How does a small helical protein grip a surface where leucines, which favor burial, lie among charged side chains, which favor water? That is the problem posed by this largely helical site on an ABM domain-containing protein from Verrucomicrobiota.

Target sequence: MSQPAVSIHPYFKVHPGKLEAARALLPKFVEKTTSEPGCVFYEFTIHGDVVFCREAYTNAEGALAHLQNVGDILAEMLKLSDLIRLELHGPEQELEKLQGPLADLKPEWFVYETGLRK

Starting minibinder, 70 residues: NSELKKIERKLKRIIKKLRKELKEAEEAKYINEHHIHDPEQLEAIKNKIKTLKHELLFHNIELYMVQQAQ

A model of the two together, with the target as the first chain:
């Protein structure tokens, strides 16, 4: 049986005057992510000067592989914005694997409770 | 395995150093915000903190991967 996805929810508050540059990075993130076998979905949304990503992975290792894969682009995004909030959602056993690697980002952890998948 | 353990030890040393630098940068940020009030220094400190957190992320992930490969 498959388990619920591990999802990452970053909130990038874009610096004044930098929104066009930040928007230009988003297709590059998407292109780089296309090759990841562990990616379930990967979608950017924007509210004002906040860029948000709806992204999900089959397990913790898929999420970590993604962060490695897009690392250089993430560095460029962080020059244009501040990561003001980071949420990690998923089964407890998968989130436990992420606690060490992501510790310095101080994410909020949301342990899977219930849901459905079609 | 002997090469992976060597890499693991190197990564742990790098991470320890970076965490010390991050702690020092966070302390410098607090001092600037409450005592010095120099906007150019504060911006430089904030950028250093971002760089350190980004470097820590990649080294922490590398460490996890090396540990799983053993």
């Amino acid at each position: 049986m498959s388990q619920p996805a591990v999802s990452i929810h970053p909130y990038f508050k874009v610096h004044p005057g930098k929104l066009e540059a930040a928007r230009a990075l988003l297709p590059k993130f998407v292109e780089k992510t296309t090759s990841e076998p562990g990616c379930v979905f990967y979608e950017f949304t924007i509210h004002g000067d906040v860029v948000f990503c709806r992204e999900a992975y089959t397990n913790a290792e898929g999420a970590l592989a993604h962060l490695q894969n897009v690392g250089d682009i993430l560095a460029e995004m962080l020059k244009l914005s501040d990561l003001i909030r980071l949420e990690l959602h998923g089964p407890e056993q998968e989130l436990e694997k992420l606690q060490g690697p992501l510790a310095d980002l101080k994410p909020e952890w949301f342990v899977y409770e219930t849901g459905l998948r079609k | 395995n002997s090469e992976l353990k060597k890499i693991e030890r190197k990564l742990k040393r790098i991470i320890k150093k970076l965490r010390k630098e991050l702690k020092e940068a966070e302390e410098a940020k607090y001092i600037n915000e409450h005592h010095i009030h120099d906007p150019e220094q504060l911006e430089a400190i904030k950028n250093k903190i971002k760089t350190l957190k980004h470097e820590l992320l990649f080294h922490n992930i590398e460490l996890y991967m090396v540990q799983q490969a053993q």

The binder meets the target mainly through its second helix. Each mutant is made from the best design so far, called the baseline. Nothing here is measured in a lab: the structures are computed, and each effect is judged from a model's assessment of the interface.

Where does the K50M mutant stand relative to the baseline in predicted binding?

Prediction: Level with it, so the edit is not kept. On helix 2, K50 forms a salt bridge with target D82 and hydrogen bonds to target H15 and the backbone of L78 and S81. Methionine gives these up to rest against L78. Nonpolar contact may roughly repay the lost polar bonds.

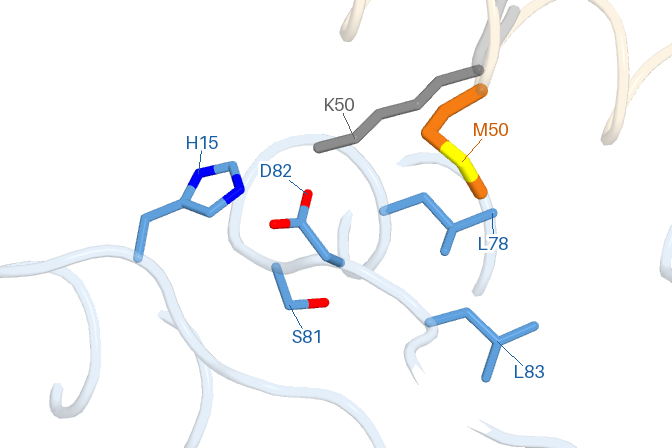
K50M beside target H15, L78, S81, D82 and L83, with the old side chain gray, the new one orange and target residues blue. Dashes in these pictures mark polar contacts in a single prediction; the text counts only contacts that most of the models share.

Rate F58M: helps, hurts, or neutral?

Prediction: Helps, and this mutant becomes the baseline. F58, on helix 2, lies against target Q68 and G71, while methionine touches only G71. A flexible chain may settle more easily than a rigid ring against the backbone that glycine leaves exposed, though the contacts alone do not explain the gain.

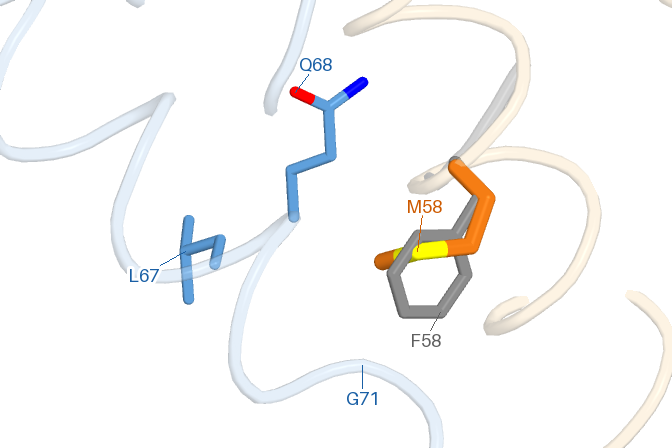
F58M with target L67, Q68 and G71.

Hypothetically, would E43R make predicted binding worse or better?

Prediction: Neither, and the baseline stands. In this background, neither glutamate nor arginine at this helix 2 position holds a lasting contact with the target, which may be why reversing the charge matters little.

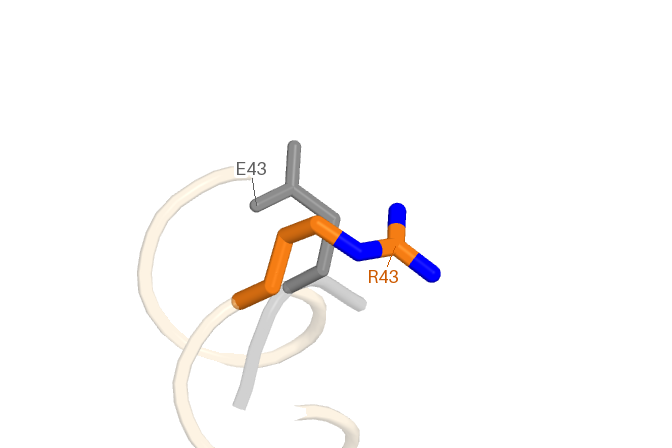
E43R, with no target residue near enough to draw.

Would K50M/K53L be a step backward for this binder?

Prediction: No, a step forward, and both edits are carried on. Binder position 50 again trades its polar bonds for contact with target L78. One turn along helix 2, K53 only grazes target D104 and L105, whereas leucine sits against both. Since K50M alone was neutral earlier, K53L is the likelier contributor, perhaps by giving L105 a nonpolar partner, but it is not tested alone.

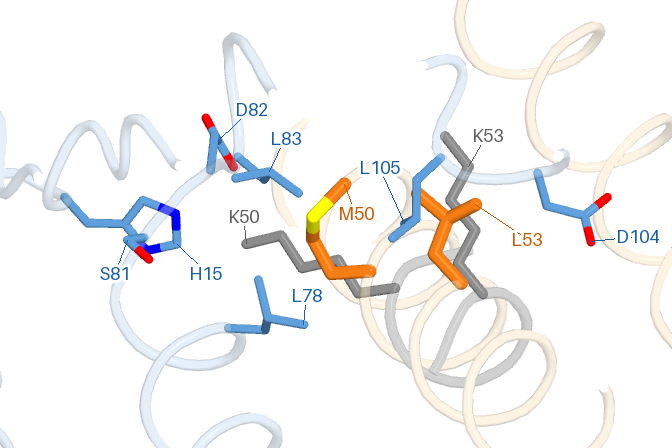
K50M/K53L with target H15, L78, S81, D82, L83, D104 and L105.

Following E26D/N60A, how does the binder compare with the baseline?

Prediction: It is expected to bind far worse, and both edits are dropped. On helix 1, E26D removes a faint touch on target K106. On helix 2, alanine keeps the contact N60 makes with target P101 but cannot hydrogen bond to target D104. That aspartate also loses its salt bridge with binder R19 and its contact with binder L53. Disruption around D104 is a plausible cause, although the edits are not separated.

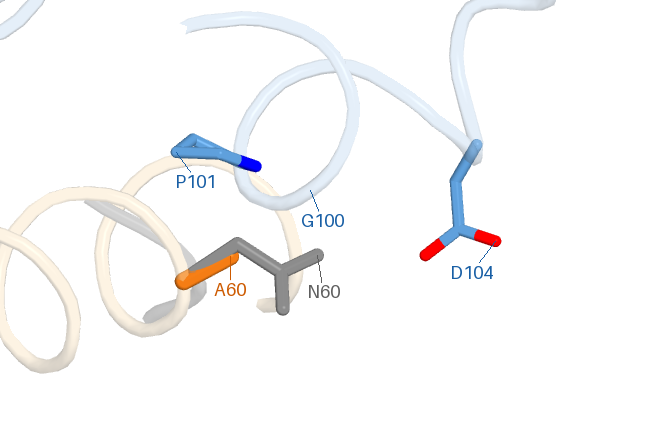
N60A with target G100, P101 and D104.

Where does the K10R mutant stand against the baseline?

Prediction: Level, and it is set aside. This helix 1 position keeps its positive charge, and neither side chain steadily engages the target.

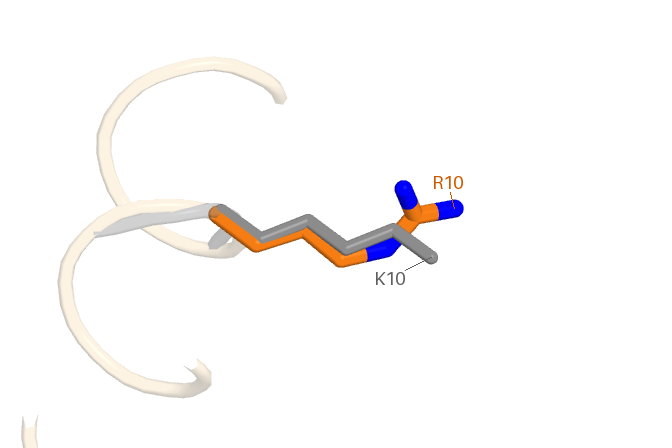
K10R, with no target residue in drawing range.

Rate E3K/M50K: helps, hurts, or neutral?

Prediction: Neutral, so the baseline keeps E3 and M50. Position 3, on helix 1, has no stable target partner either way. Restoring K50 exchanges packing against target L78 for the salt bridge to D82 and the hydrogen bonds to H15 and the L78 and S81 backbone. The two arrangements again look interchangeable, which supports K53L as the source of the earlier gain.

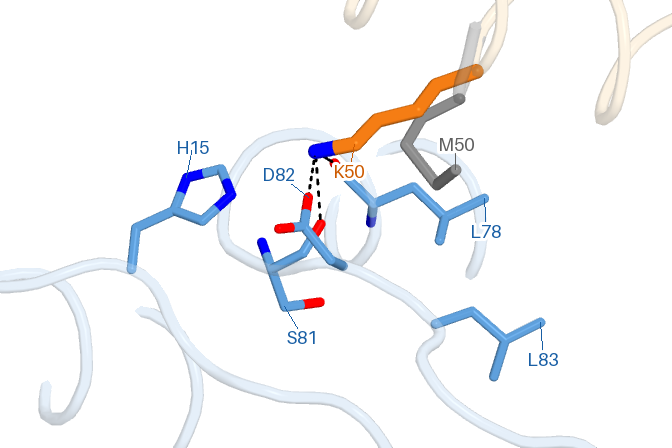
M50K with target H15, L78, S81, D82 and L83.

Would L57V make modelled binding worse or better?

Prediction: Worse, so L57 stays. Both side chains reach from helix 2 to target L105. Valine is shorter and branches next to the backbone, so it may fill the space less snugly and support the helix less well, even with the same partner.

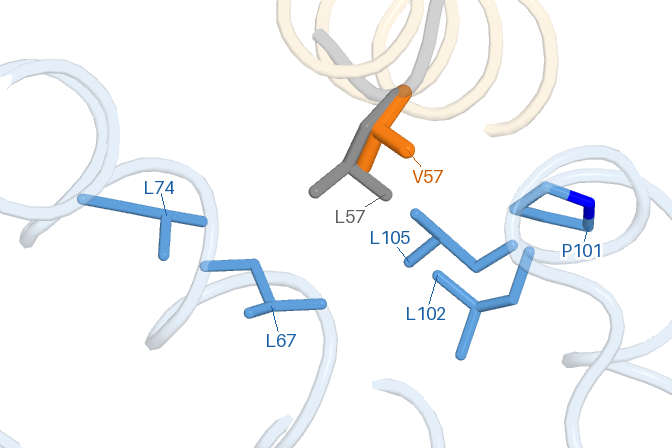
L57V with target L67, L74, P101, L102 and L105.

Would H54F be a step backward?

Prediction: No, more like standing still, and H54 remains. This helix 2 histidine hydrogen bonds to the backbone of target G71 and leans on L74 and A75. Phenylalanine loses the bond but spreads across G71, L74, A75 and L78. Broader nonpolar contact seems to compensate.

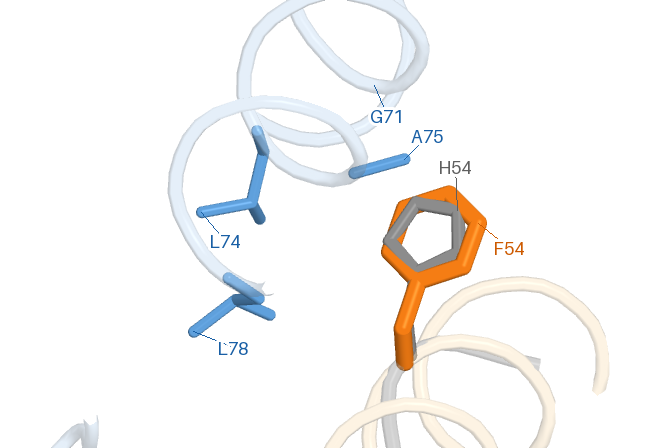
H54F with target G71, L74, A75 and L78.

Following L57K, how does the mutant compare with the baseline?

Prediction: Its computed binding is far worse, and it is discarded. Lysine still meets target L105 and also reaches L102, while binder H54 and M58 gain packing against target G71 and Q68, respectively. Added contacts need not be favorable: placing a charge among leucines probably strips away its water without supplying a countercharge.

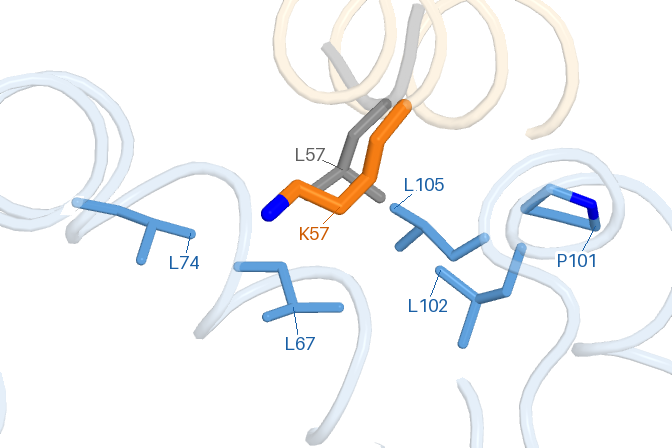
L57K with target L67, L74, P101, L102 and L105.

Where does E26Q leave the binder relative to the baseline?

Prediction: Level, and the edit is not adopted. E26, on helix 1, only brushes target K106, and uncharged glutamine holds no contact. That touch appears dispensable, which points toward N60A in the earlier E26D/N60A loss, though aspartate could carry its own cost in a helix.

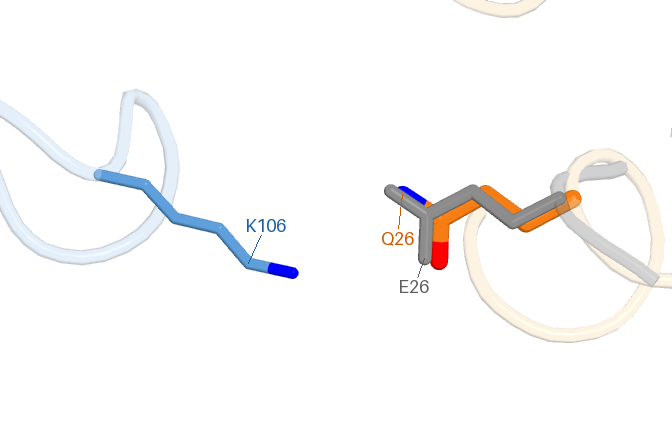
E26Q with target K106.

Rate K48R: helps, hurts, or neutral?

Prediction: Neutral, leaving the baseline unchanged. Although position 48 lies on helix 2, neither of these positive side chains finds a regular partner on the target.

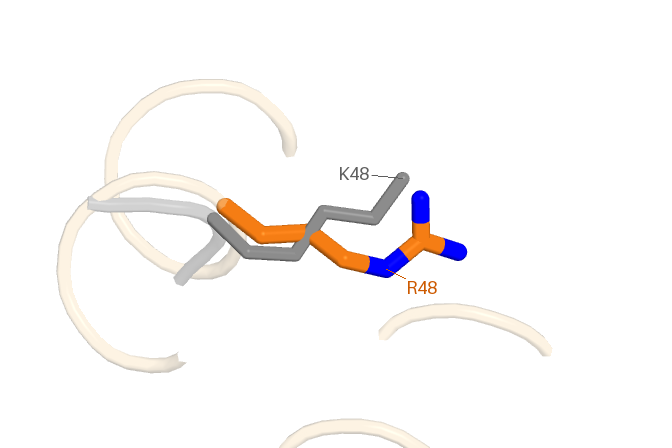
K48R, with no target residue close enough to show.

Hypothetically, would E43R make the present baseline worse or better?

Prediction: Better, and the edit is kept. Here E43 just skims target H15, whereas arginine lies against H15, hydrogen bonds to it and forms a salt bridge with target D82. Binder M50 also gains contact with target L83. The same edit was neutral when binder K50 held H15 and D82, so K50M may have freed those partners for arginine.

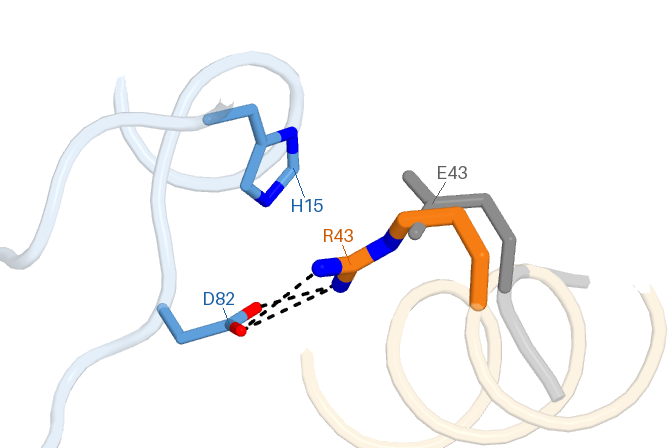
E43R with target H15 and D82.

Would L53F set this binder back?

Prediction: No, it stays about where it was, and L53 is retained. Leucine touches target D104 and L105, while phenylalanine keeps only L105, and binder Y64 loses its hydrogen bond to target E61. Nonpolar cover for L105 may be what matters most at position 53.

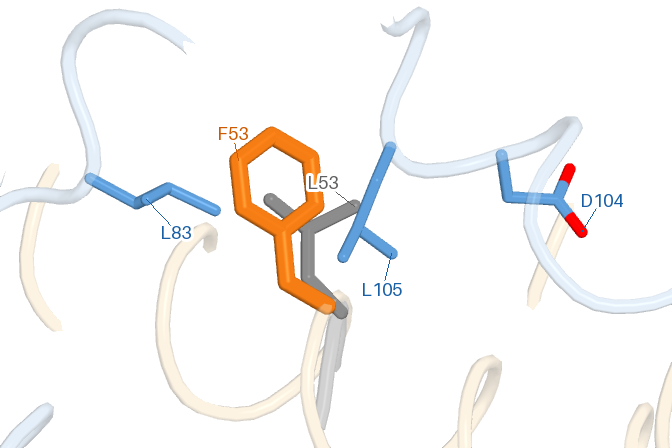
L53F with target L83, D104 and L105.

Following H54Y/I61W, how does the binder compare with the baseline?

Prediction: It is modelled to bind worse, and neither helix 2 edit is kept. Tyrosine preserves the hydrogen bond to target G71 and lies against G71 and A75, but leaves L74. Binder I61 nestles against target L64, L67 and Q68; tryptophan loses L67 and adds a hydrogen bond to the L64 backbone. Binder L53 also parts from target D104, and binder Y64 loses its bond to target E61. The larger rings may crowd the interface, but neither can be blamed alone.

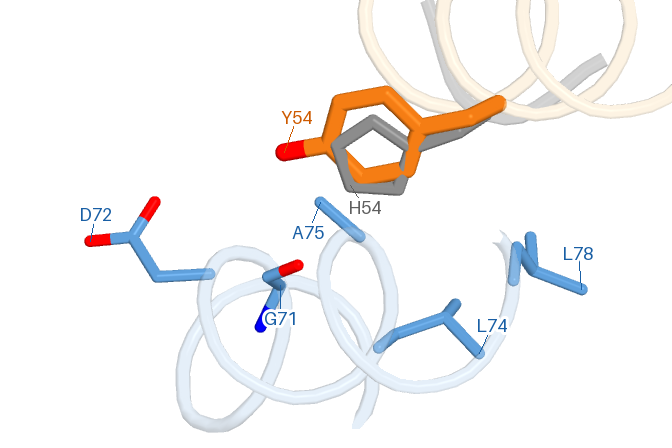
H54Y with target G71, D72, L74, A75 and L78.

Where does the Y64F mutant stand in predicted binding?

Prediction: Level with the baseline, which keeps Y64. Both rings, late in helix 2, rest on target L64 and P101, but only tyrosine hydrogen bonds to target E61. The ring therefore seems to matter more than its hydroxyl.

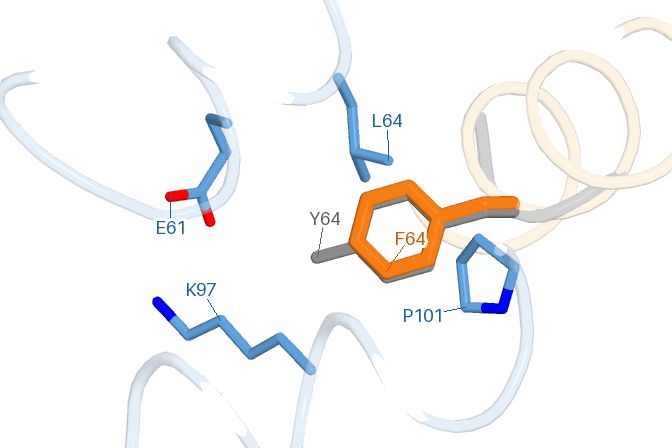
Y64F with target E61, L64, K97 and P101.

Rate L22M/M50R: helps, hurts, or neutral?

Prediction: Hurts, so both are dropped. Position 22, on helix 1, makes no lasting target contact before or after. M50 lies against target L78, D82 and L83; arginine keeps L78, loses L83, forms a salt bridge with D82 and bonds to H15. Meanwhile binder R43 loses its hold on H15, and binder R19 its packing against target D104. Arginines 43 and 50 may compete for the same partners, though an effect of L22M on the fold cannot be excluded.

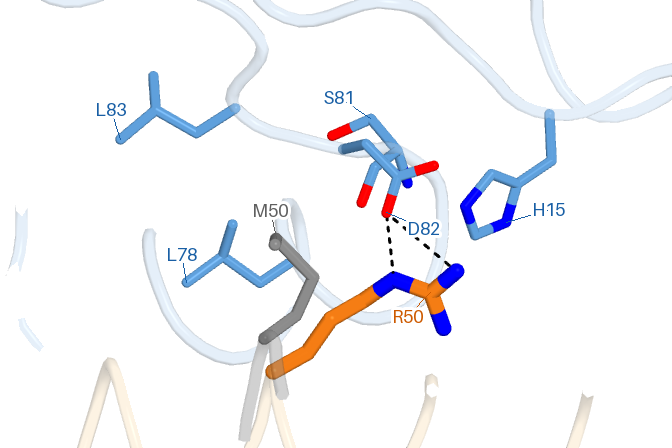
M50R with target H15, L78, S81, D82 and L83.

Would H54T make expected binding worse or better?

Prediction: Worse, and histidine stays. Threonine touches only target A75, giving up L74 and the hydrogen bond to G71, while binder M50 slips from target D82 and L83. Unlike phenylalanine, this small side chain apparently offers no extra surface to offset the lost bond.

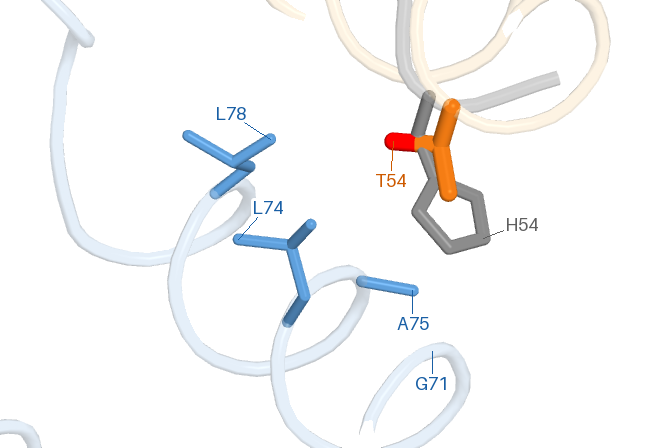
H54T with target G71, L74, A75 and L78.

Would H59N be a step backward?

Prediction: No, nor a step forward, and the baseline holds. Neither histidine nor asparagine at this helix 2 position stays in touch with the target.

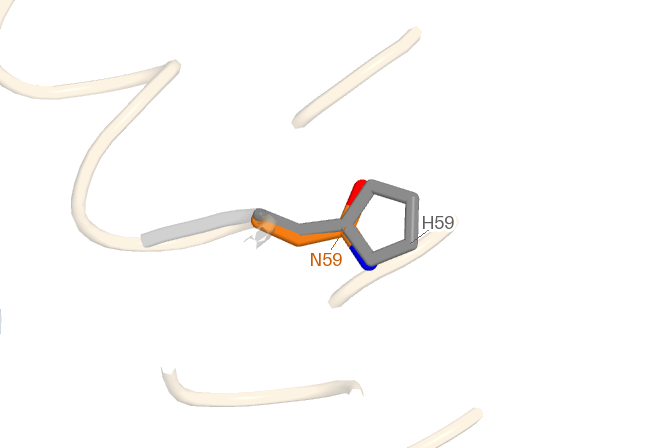
H59N, with no target residue near enough to appear.

The best design overall carries E43R/K50M/K53L/F58M. It is predicted to bind far better than the start, and its interface is modelled with confidence.

Final sequence: NSELKKIERKLKRIIKKLRKELKEAEEAKYINEHHIHDPEQLRAIKNKIMTLLHELLMHNIELYMVQQAQ

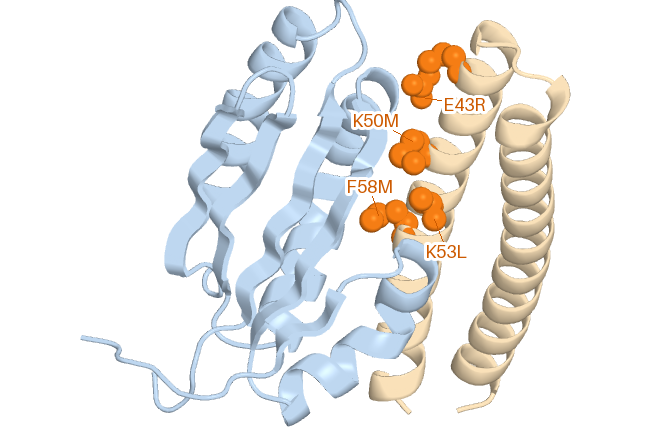
The whole final complex, with the target pale blue, the binder pale orange and side chains that differ from the start as orange spheres.

For this target, the predictions favor a helix with a nonpolar face and well-placed polar partners along its edges. Binder positions 53 and 57 cover target L105: leucine or phenylalanine serves at 53, while 57 prefers leucine. Position 54 suits a histidine or phenylalanine ring over target L74 and A75, and 58 favors methionine over phenylalanine beside target G71. The best design also keeps isoleucine at 61 and an aromatic ring at 64, both against target L64.

At the edges, the predictions favor keeping binder R19 and N60 paired with target D104, and giving target H15 and D82 an arginine from position 43, with methionine at 50. They disfavor valine and especially lysine at 57, and threonine at 54. Evidence from paired edits also cautions against alanine at 60, enlarging 54 and 61 together, and a second arginine at 50.